# Interface mutations in a helical minibinder against a BLOC-1-related complex subunit 6 domain protein

The binder covers a long helical surface of its target, where a strip of leucine, methionine, isoleucine and alanine side chains runs alongside glutamates and a serine. The target is a BLOC-1-related complex subunit 6 C-terminal helix domain-containing protein from Mortierellaceae, and the sequence shown may be one domain of it.

Target sequence: MTIGNSIPIDVSLLEDMEQSALQLSSQLEALLSGIQANLQRAAAATLGSVKVYESTLVDGVCEQVKACVEQTTDLISRCDEMDKDMASVVAVAAQVRAIKQAVDILGSSLNKK

The binder has 71 residues and forms two helices joined by a loop.

Starting design: NIELTKKAVRVYEEFLDTAERINELLQEALSMDPGSGERIETLEEAKRAMVKLNALLREFRTLVRIIKALS

Computed backbone of the complex, before any changes:
Amino acid sequence: MTIGNSIPIDVSLLEDMEQSALQLSSQLEALLSGIQANLQRAAAATLGSVKVYESTLVDGVCEQVKACVEQTTDLISRCDEMDKDMASVVAVAAQVRAIKQAVDILGSSLNKK
Amino acid sequence: NIELTKKAVRVYEEFLDTAERINELLQEALSMDPGSGERIETLEEAKRAMVKLNALLREFRTLVRIIKALS
Repeated sequence: MTIGNSIPIDVSLLEDMEQSALQLSSQLEALLSGIQANLQRAAAATLGSVKVYESTLVDGVCEQVKACVEQTTDLISRCDEMDKDMASVVAVAAQVRAIKQAVDILGSSLNKK
Repeated sequence: NIELTKKAVRVYEEFLDTAERINELLQEALSMDPGSGERIETLEEAKRAMVKLNALLREFRTLVRIIKALS
């Protein structure tokens, strides 16, 4: 039972919004860092492939086959990482949408009261 | 204080708009060729927006602490 006449401001809602924003910021930072790290890995793998090709000309057919298998395996792994990054971005977009909806409801409440 | 709460909502809205922009930049970057200059530039823009996002978060947290102290 509320005794005061003032419109109550629900601090617990603001605290929930704060926790949601902290989580969202952390998720976005992790996504950005992960995508940047994948870019670095992709660049490094590409350079390694060039070196292997040059060595194969000197070392023979068997080494070339091993290098091609390794390149293929590495590329598959990088594609899998990119798929995870896209799925995470979609999940964050859904979360942002949900939070914006909650903020709109809060804003409407403050304006009416 | 209702005016402080209205400011906190405005800051939070700008935080969410910035978060949406970062997410859009990341989606755009993932559609680009890995290692392209365009993708690198897009990720750098997202990084700059991330700085703004964290500044807005700190401002929101400060406002919540003030509102809590006055309640």

All structures and binding outcomes described here are computed, not measured. Each mutant is made from, and compared with, the current lead, which is initially the starting design. Residues belong to the binder unless assigned to the target.

## Mutant 1

All told, the mutant carrying Ile40→Pro and Arg61→His is predicted to bind the target much as the starting design does. In helix 2, Arg61 forms a salt bridge with target Glu18 and lies against target Leu22. The shorter histidine hydrogen-bonds to the glutamate, which may compensate, but no longer reaches the leucine. Position 40 gives up only a marginal contact, and Leu43 parts from target Ile35. Neither mutation is kept.

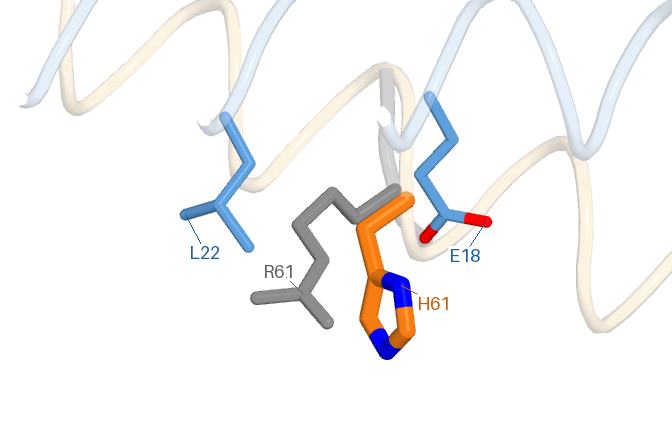
Arg61→His beside target Glu18 and Leu22, with the old side chain in gray, the new one in orange and target residues in blue. These views use one predicted model apiece and draw its polar contacts as dashes; the description keeps to bonds found in a majority of the models.

## Mutant 2

The mutations reported here are Glu13→Pro, Leu26→Met, Ile40→Val and Phe60→Val: predicted binding holds. Val60 loses the aromatic ring's packing against target Leu14, Met17 and Glu18, while Met26 in helix 1 retains its neighbors and adds target Val89. Positions 13 and 40 make no lasting contact. The binder shifts and picks up contacts elsewhere, so gains may offset losses. The starting design remains the current lead.

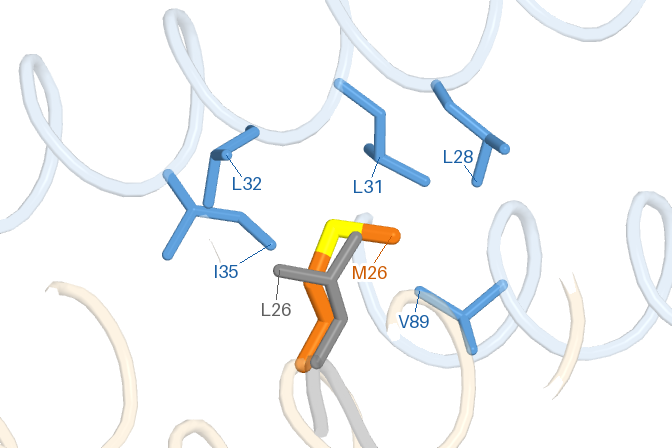
Leu26→Met among target Leu28, Leu31, Leu32, Ile35 and Val89.

## Mutant 3

For the mutant with Glu13→Gln and Leu30→Tyr, we would expect stronger binding than the current lead's. Near the end of helix 1, Leu30 rests on target Ile35, whereas the larger tyrosine meets target Lys51 and Glu54 in this model. Ala19 loses contact with target Leu24. Position 13 stays clear of the target, making tyrosine the likelier contributor, although the two mutations are not tested separately. Both are carried forward.

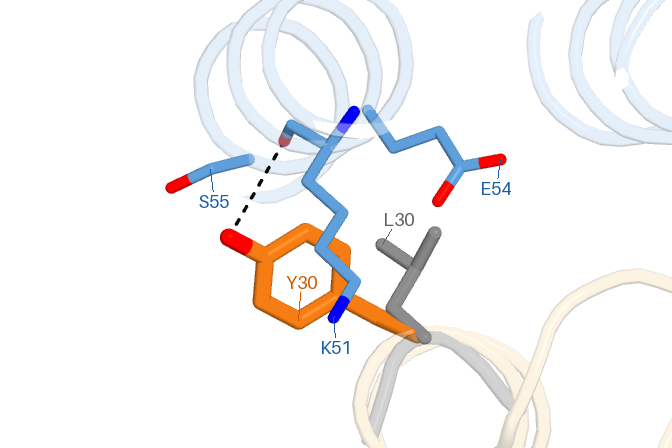
Leu30→Tyr near target Lys51, Glu54 and Ser55, with the old binder superimposed on the new pose.

## Mutant 4

Glu20→Ser and Lys68→Met are examined together, and the prediction is reduced binding. At the end of helix 2, methionine preserves the packing of Lys68 against target Val11 and Glu15 but cannot form its salt bridge to that glutamate. Ser20 only grazes target Val96 and Lys100. The lost charge pair is a plausible cause, and the mutant is set aside.

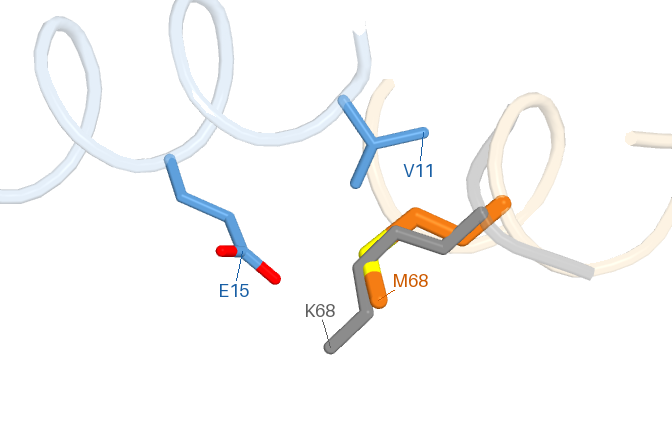
Lys68→Met beside target Val11 and Glu15, with the old binder superimposed on the new pose.

## Mutant 5

Val9→Leu with Arg61→Tyr is predicted to leave the binder far less able to bind the target. Tyr61 still touches target Glu18, but both the salt bridge and the contact with target Leu22 disappear. Position 9 exchanges target Leu75 for target Met17 and Leu110. Since histidine is tolerated at position 61, losing all polar bonding to the glutamate may matter more than losing arginine itself, though Leu9 could also contribute. Neither mutation is kept.

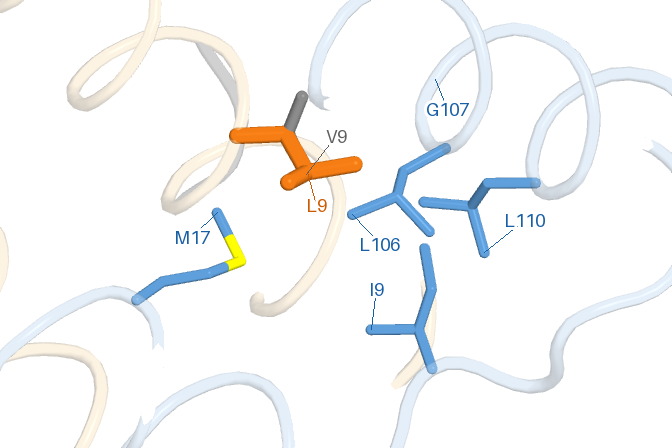
Val9→Leu near target Ile9, Met17, Leu106 and Leu110, with the old binder superimposed on the new pose.

## Mutant 6

All told, the mutant carrying Tyr12→Met and Lys68→Tyr is predicted to bind more weakly. Met12 still lies against target Met17 and Ala21 and adds target Val103, but the hydrogen bond to the backbone of target Met17 is gone. Tyr68 retains only target Val11, forfeiting the salt bridge. Either polar loss could explain the decline, and the current lead stands.

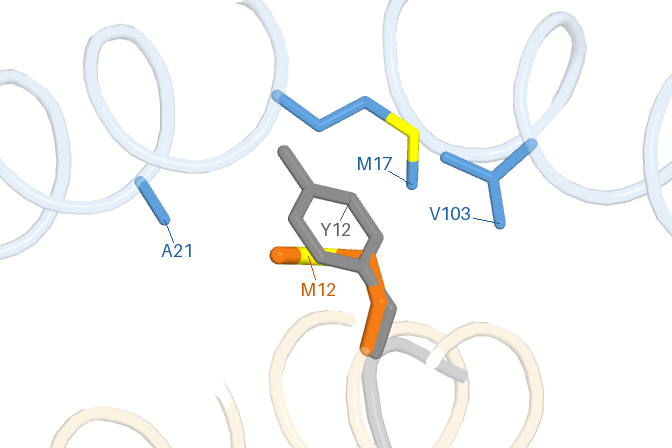
Tyr12→Met among target Met17, Ala21 and Val103, with the old binder superimposed on the new pose.

## Mutant 7

The pair considered here is Tyr30→Ile and Lys47→Leu: predicted binding worsens. Ile30 contacts target Ile35, Asp85 and Met86 in place of the tyrosine's partners, and Leu47 settles against target Leu32, which the lysine only brushes. These new contacts do not readily explain the decline, although the missing aromatic ring or hydroxyl may. Both mutations are dropped.

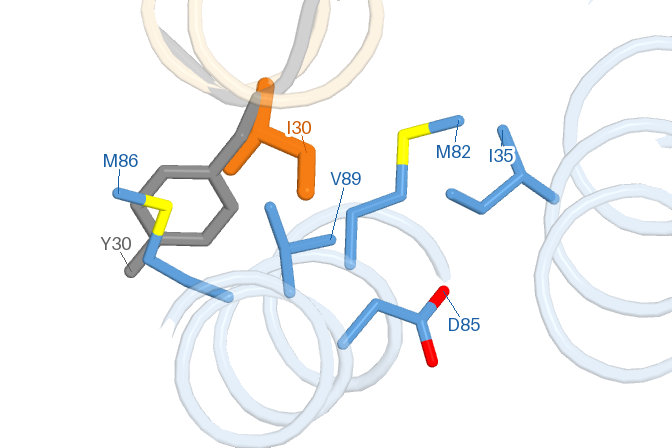
Tyr30→Ile near target Ile35, Met82, Asp85 and Met86, with the old binder superimposed on the new pose.

## Mutant 8

For the mutant with Phe15→Tyr and Asn54→Ser, we would expect binding on par with the current lead's. The short Ser54 loses the asparagine's hydrogen bond to target Ser25. Tyr15 now bonds to that serine and to the backbone of target Ala21 and Ser25, while leaving target Leu24. One polar anchor may thus substitute for another. The current lead is unchanged.

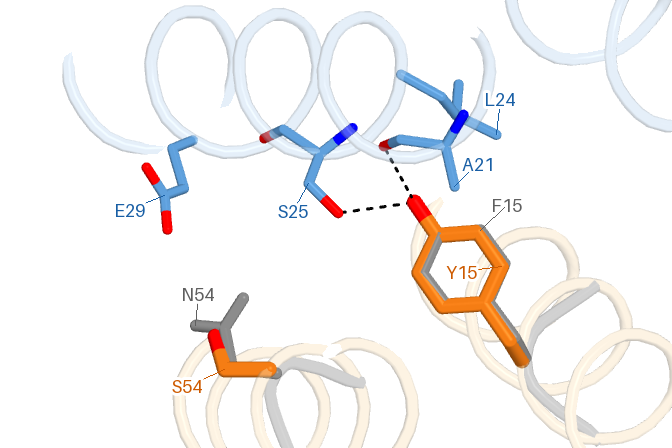
Phe15→Tyr and Asn54→Ser near target Ala21, Leu24, Ser25 and Glu29, with the old binder superimposed on the new pose.

## Mutant 9

Asn23→Thr, Tyr30→Leu, Thr42→Ile and Leu56→Ile are assessed as a set, with a prediction of reduced binding. Leu30 touches target Ile35, Glu54 and Ser55 but not target Lys51, and Thr23 meets target Cys62. Positions 42 and 56 remain outside the interface. As in mutant 7, removal of Tyr30 accompanies a decline, which suggests that the tyrosine matters. None of these mutations is retained.

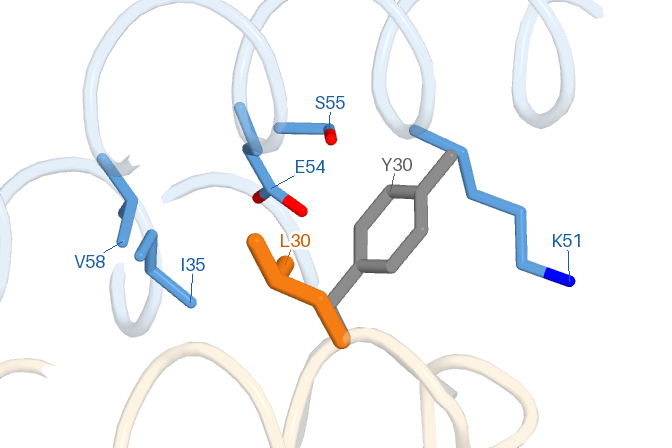
Tyr30→Leu near target Ile35, Lys51, Glu54 and Ser55.

## Mutant 10

Phe15→Val, Leu16→Ile, Glu24→Lys and Leu53→Met are expected to leave the binder less able to bind the target. Val15 scarcely reaches target Ala21 and loses target Leu24. Met53 spreads across target Leu24, Ser25 and Leu28, Ile16 meets target Ile99 and Lys100 instead of target Cys68, and position 24 stays out of contact. The added packing may not make up for the missing ring. The current lead stands.

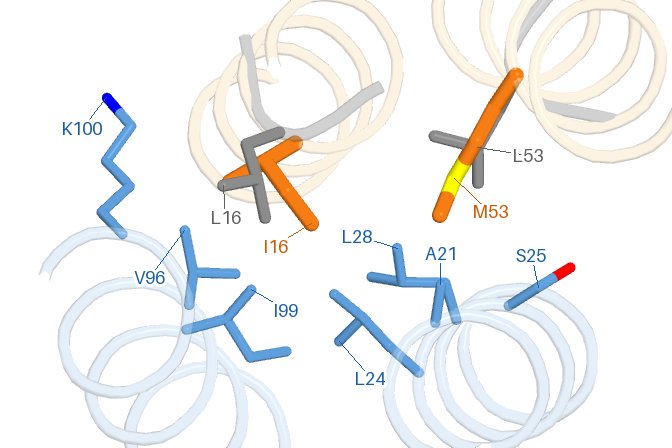
Leu16→Ile and Leu53→Met near target Leu24, Ser25, Leu28, Ile99 and Lys100, with the old binder superimposed on the new pose.

## Mutant 11

All told, the mutant carrying Phe15→Glu, Glu24→Asn, Pro34→Ile and Ser71→Glu is predicted to bind far more weakly. It cannot be placed reliably on the target, so its contacts are unknown. A carboxylate would poorly suit the nonpolar target Ala21 and Leu24 that Phe15 covers, and replacing Pro34 could loosen the loop, but both explanations are inferences. The mutant is discarded.

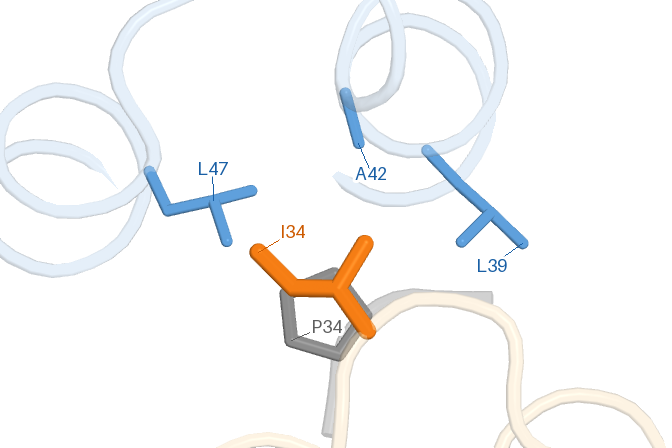
Pro34→Ile near target Leu39, Ala42 and Leu47, with the mutant superimposed on the earlier design's pose.

## Mutant 12

The mutations reported here are Glu20→Asp and Leu43→Tyr: predicted binding holds. Previously out of contact, position 20 now touches target Val96 and forms a salt bridge with target Lys100. Tyr43 firms up glancing contacts with target Leu32, Ile35, Gln36 and Leu39, and hydrogen-bonds to the backbone of the first. The contacts do not explain why this brings no gain. Neither mutation is kept.

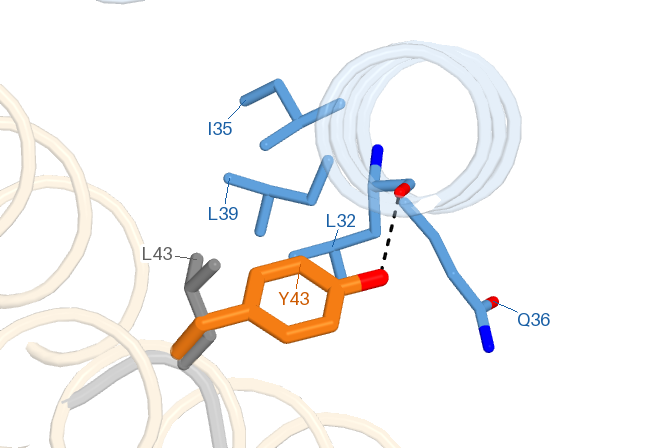
Leu43→Tyr among target Leu32, Ile35, Gln36 and Leu39, with the old binder superimposed on the new pose.

## Mutant 13

For the mutant with Lys6→Arg, Glu24→Leu, Pro34→Met and Arg61→Leu, we would expect much weaker binding than the current lead's. No dependable model of the complex emerges. Leucine cannot reproduce the salt bridge from Arg61 to target Glu18, and the loop proline is again removed, so either change could be responsible. Positions 6 and 24 have no stable target contacts in the current lead, which is retained.

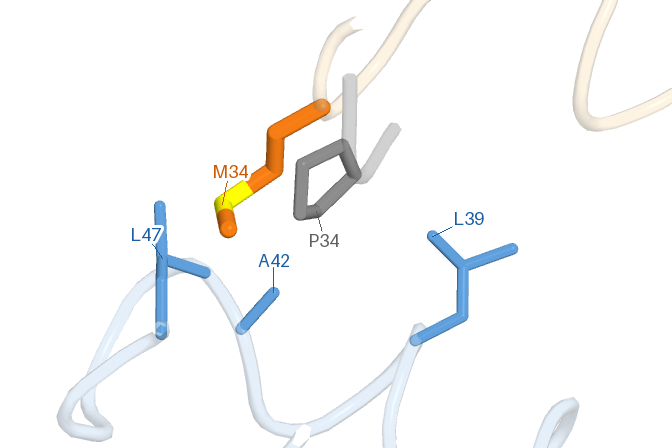
Pro34→Met near target Leu39, Ala42 and Leu47, with the mutant superimposed on the earlier design's pose.

## Mutant 14

Asn23→Thr, Gln27→Met, Arg39→Ser and Phe60→Tyr are examined together, and the prediction is enhanced binding. Tyr60 keeps the ring contacts with target Met17 and Glu18, and adds both packing and a backbone hydrogen bond at target Leu14. Ser39 only skims target Leu39.

Positions 23 and 27, formerly near target Val58, now face a later helical stretch: Thr23 meets target Ala93, and the nonpolar Met27 covers target Met86, Val89 and Val90. Tyr30 also gains a hydrogen bond to target Asp85. The benefit may be shared among several mutations, and all four are carried forward.

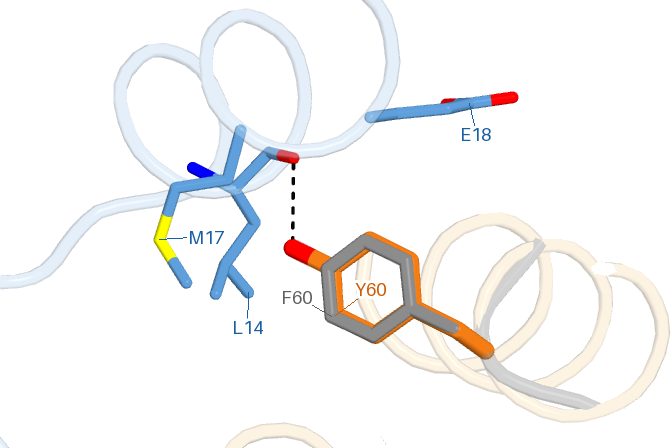
Phe60→Tyr beside target Leu14, Met17 and Glu18.

## Mutant 15

Ala46→Val with Arg61→Lys is predicted to leave the binder about as able to bind the target as before. Val46 makes fuller contact with target Leu32, while Met50 parts from target Ser25. Lys61 lies against target Glu18 without the salt bridge or the contact with target Leu22, but a positive charge nearby may suffice. The current lead is unchanged.

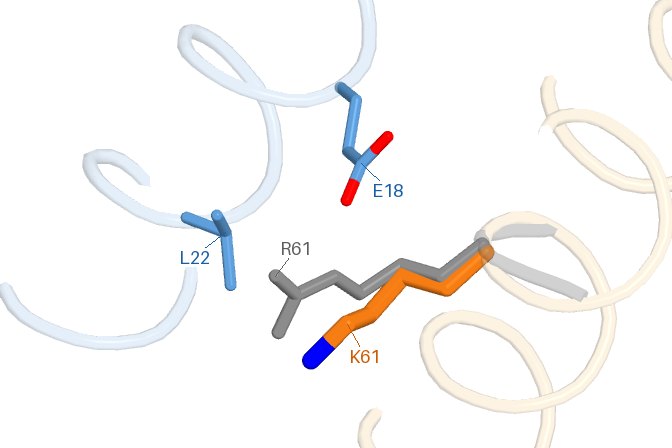
Arg61→Lys beside target Glu18 and Leu22.

## Mutant 16

All told, the mutant carrying Leu26→Met and Leu43→Phe is predicted to bind much like the current lead. Met26 adds target Leu31 to its contacts, and Phe43 adds target Leu32 and Ile35. However, Ile22 separates from target Leu28 and Pro34 from target Leu39, so the replacements appear merely to redistribute packing. Neither is kept.

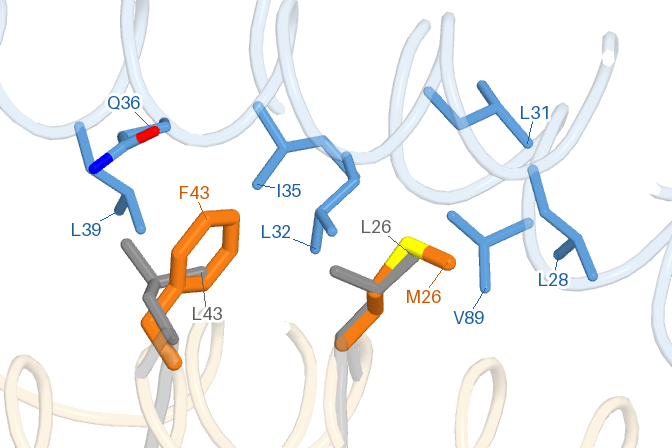
Leu26→Met and Leu43→Phe among target Leu28, Leu31, Leu32, Ile35 and Leu39.

## Mutant 17

The pair considered here is Glu20→Leu and Lys47→Tyr: predicted binding improves. Position 20 trades a salt bridge with target Lys100 for packing against target Ala93, Val96 and Arg97. Tyr47 preserves the lysine's contact with target Leu32 and its hydrogen bond to target Gln36, and also rests against that glutamine. Leu16 gains target Val96, and Thr23 gains target Val89. Greater burial of nonpolar surface at either mutated site could account for the result. Both mutations are carried forward.

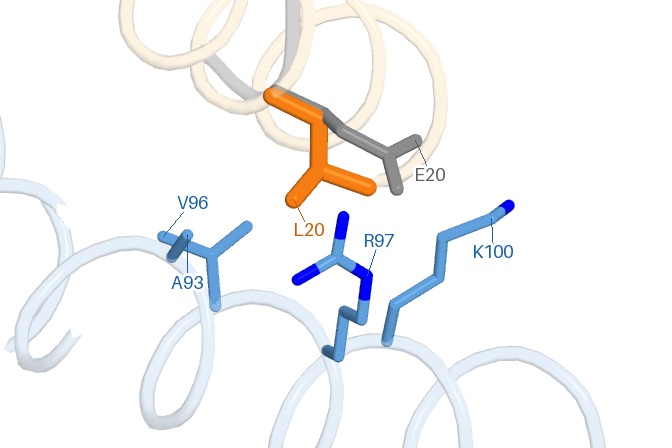
Glu20→Leu among target Ala93, Val96, Arg97 and Lys100.

## Mutant 18

For the mutant with Tyr12→Gln and Tyr47→Lys, we would expect weaker binding than the current lead's. Gln12 keeps the backbone hydrogen bond to target Met17 but loses target Ala21 and Val103, and Lys47 no longer engages target Gln36. Together with mutant 6, this suggests that position 12 needs both packing and a hydrogen bond, although each mutant carries a second mutation. Both changes are dropped.

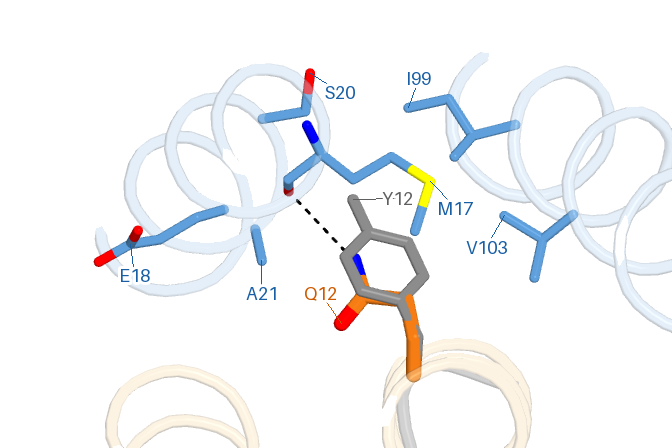
Tyr12→Gln near target Met17, Ala21, Ile99 and Val103.

## The final design and what the target favors

Mutant 17 is the best design overall, with predicted binding far stronger than the starting design's and a confidently modelled interface. It carries Glu13→Gln, Glu20→Leu, Asn23→Thr, Gln27→Met, Leu30→Tyr, Arg39→Ser, Lys47→Tyr and Phe60→Tyr.

Final sequence: NIELTKKAVRVYQEFLDTALRITELLMEAYSMDPGSGESIETLEEAYRAMVKLNALLREYRTLVRIIKALS

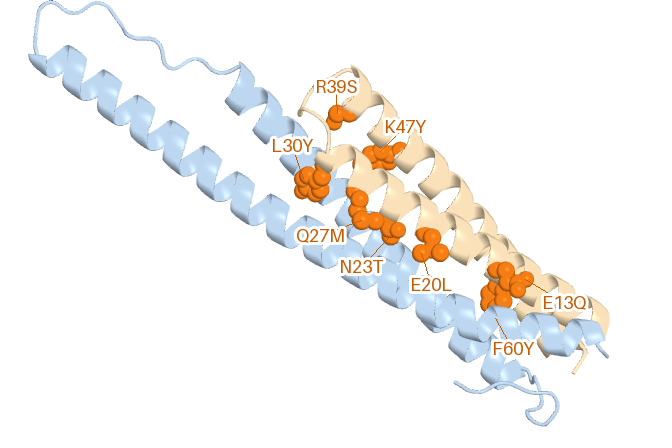
The final complex, with the target in pale blue, the binder in pale orange and side chains that differ from the start as orange spheres.

The predictions favor a largely nonpolar core, with Phe15, Ile22, Leu26, Met50 and Leu57 covering the target helix from Ala21 to Ile35. Leu16, Leu20, Thr23 and Met27 extend this uncharged surface across the target's stretch from Met86 to Val103. Tyrosines at positions 12, 30, 47 and 60 appear well suited because each combines packing with a hydrogen bond, respectively to the target's Met17 backbone, Asp85, Gln36 and Leu14 backbone. Facing target Glu15 and Glu18, the predictions favor lysine at position 68 and a positive or hydrogen-bonding residue (arginine, lysine or histidine) at position 61.

Because every mutant combines mutations, these preferences are inferred. The predictions argue against a small or acidic residue at position 15, tyrosine or leucine at 61, and replacement of Tyr12, Tyr30, Lys68 or the loop's Pro34. Additional packing at positions 26, 43 and 46 is tolerated but brings no evident predicted gain.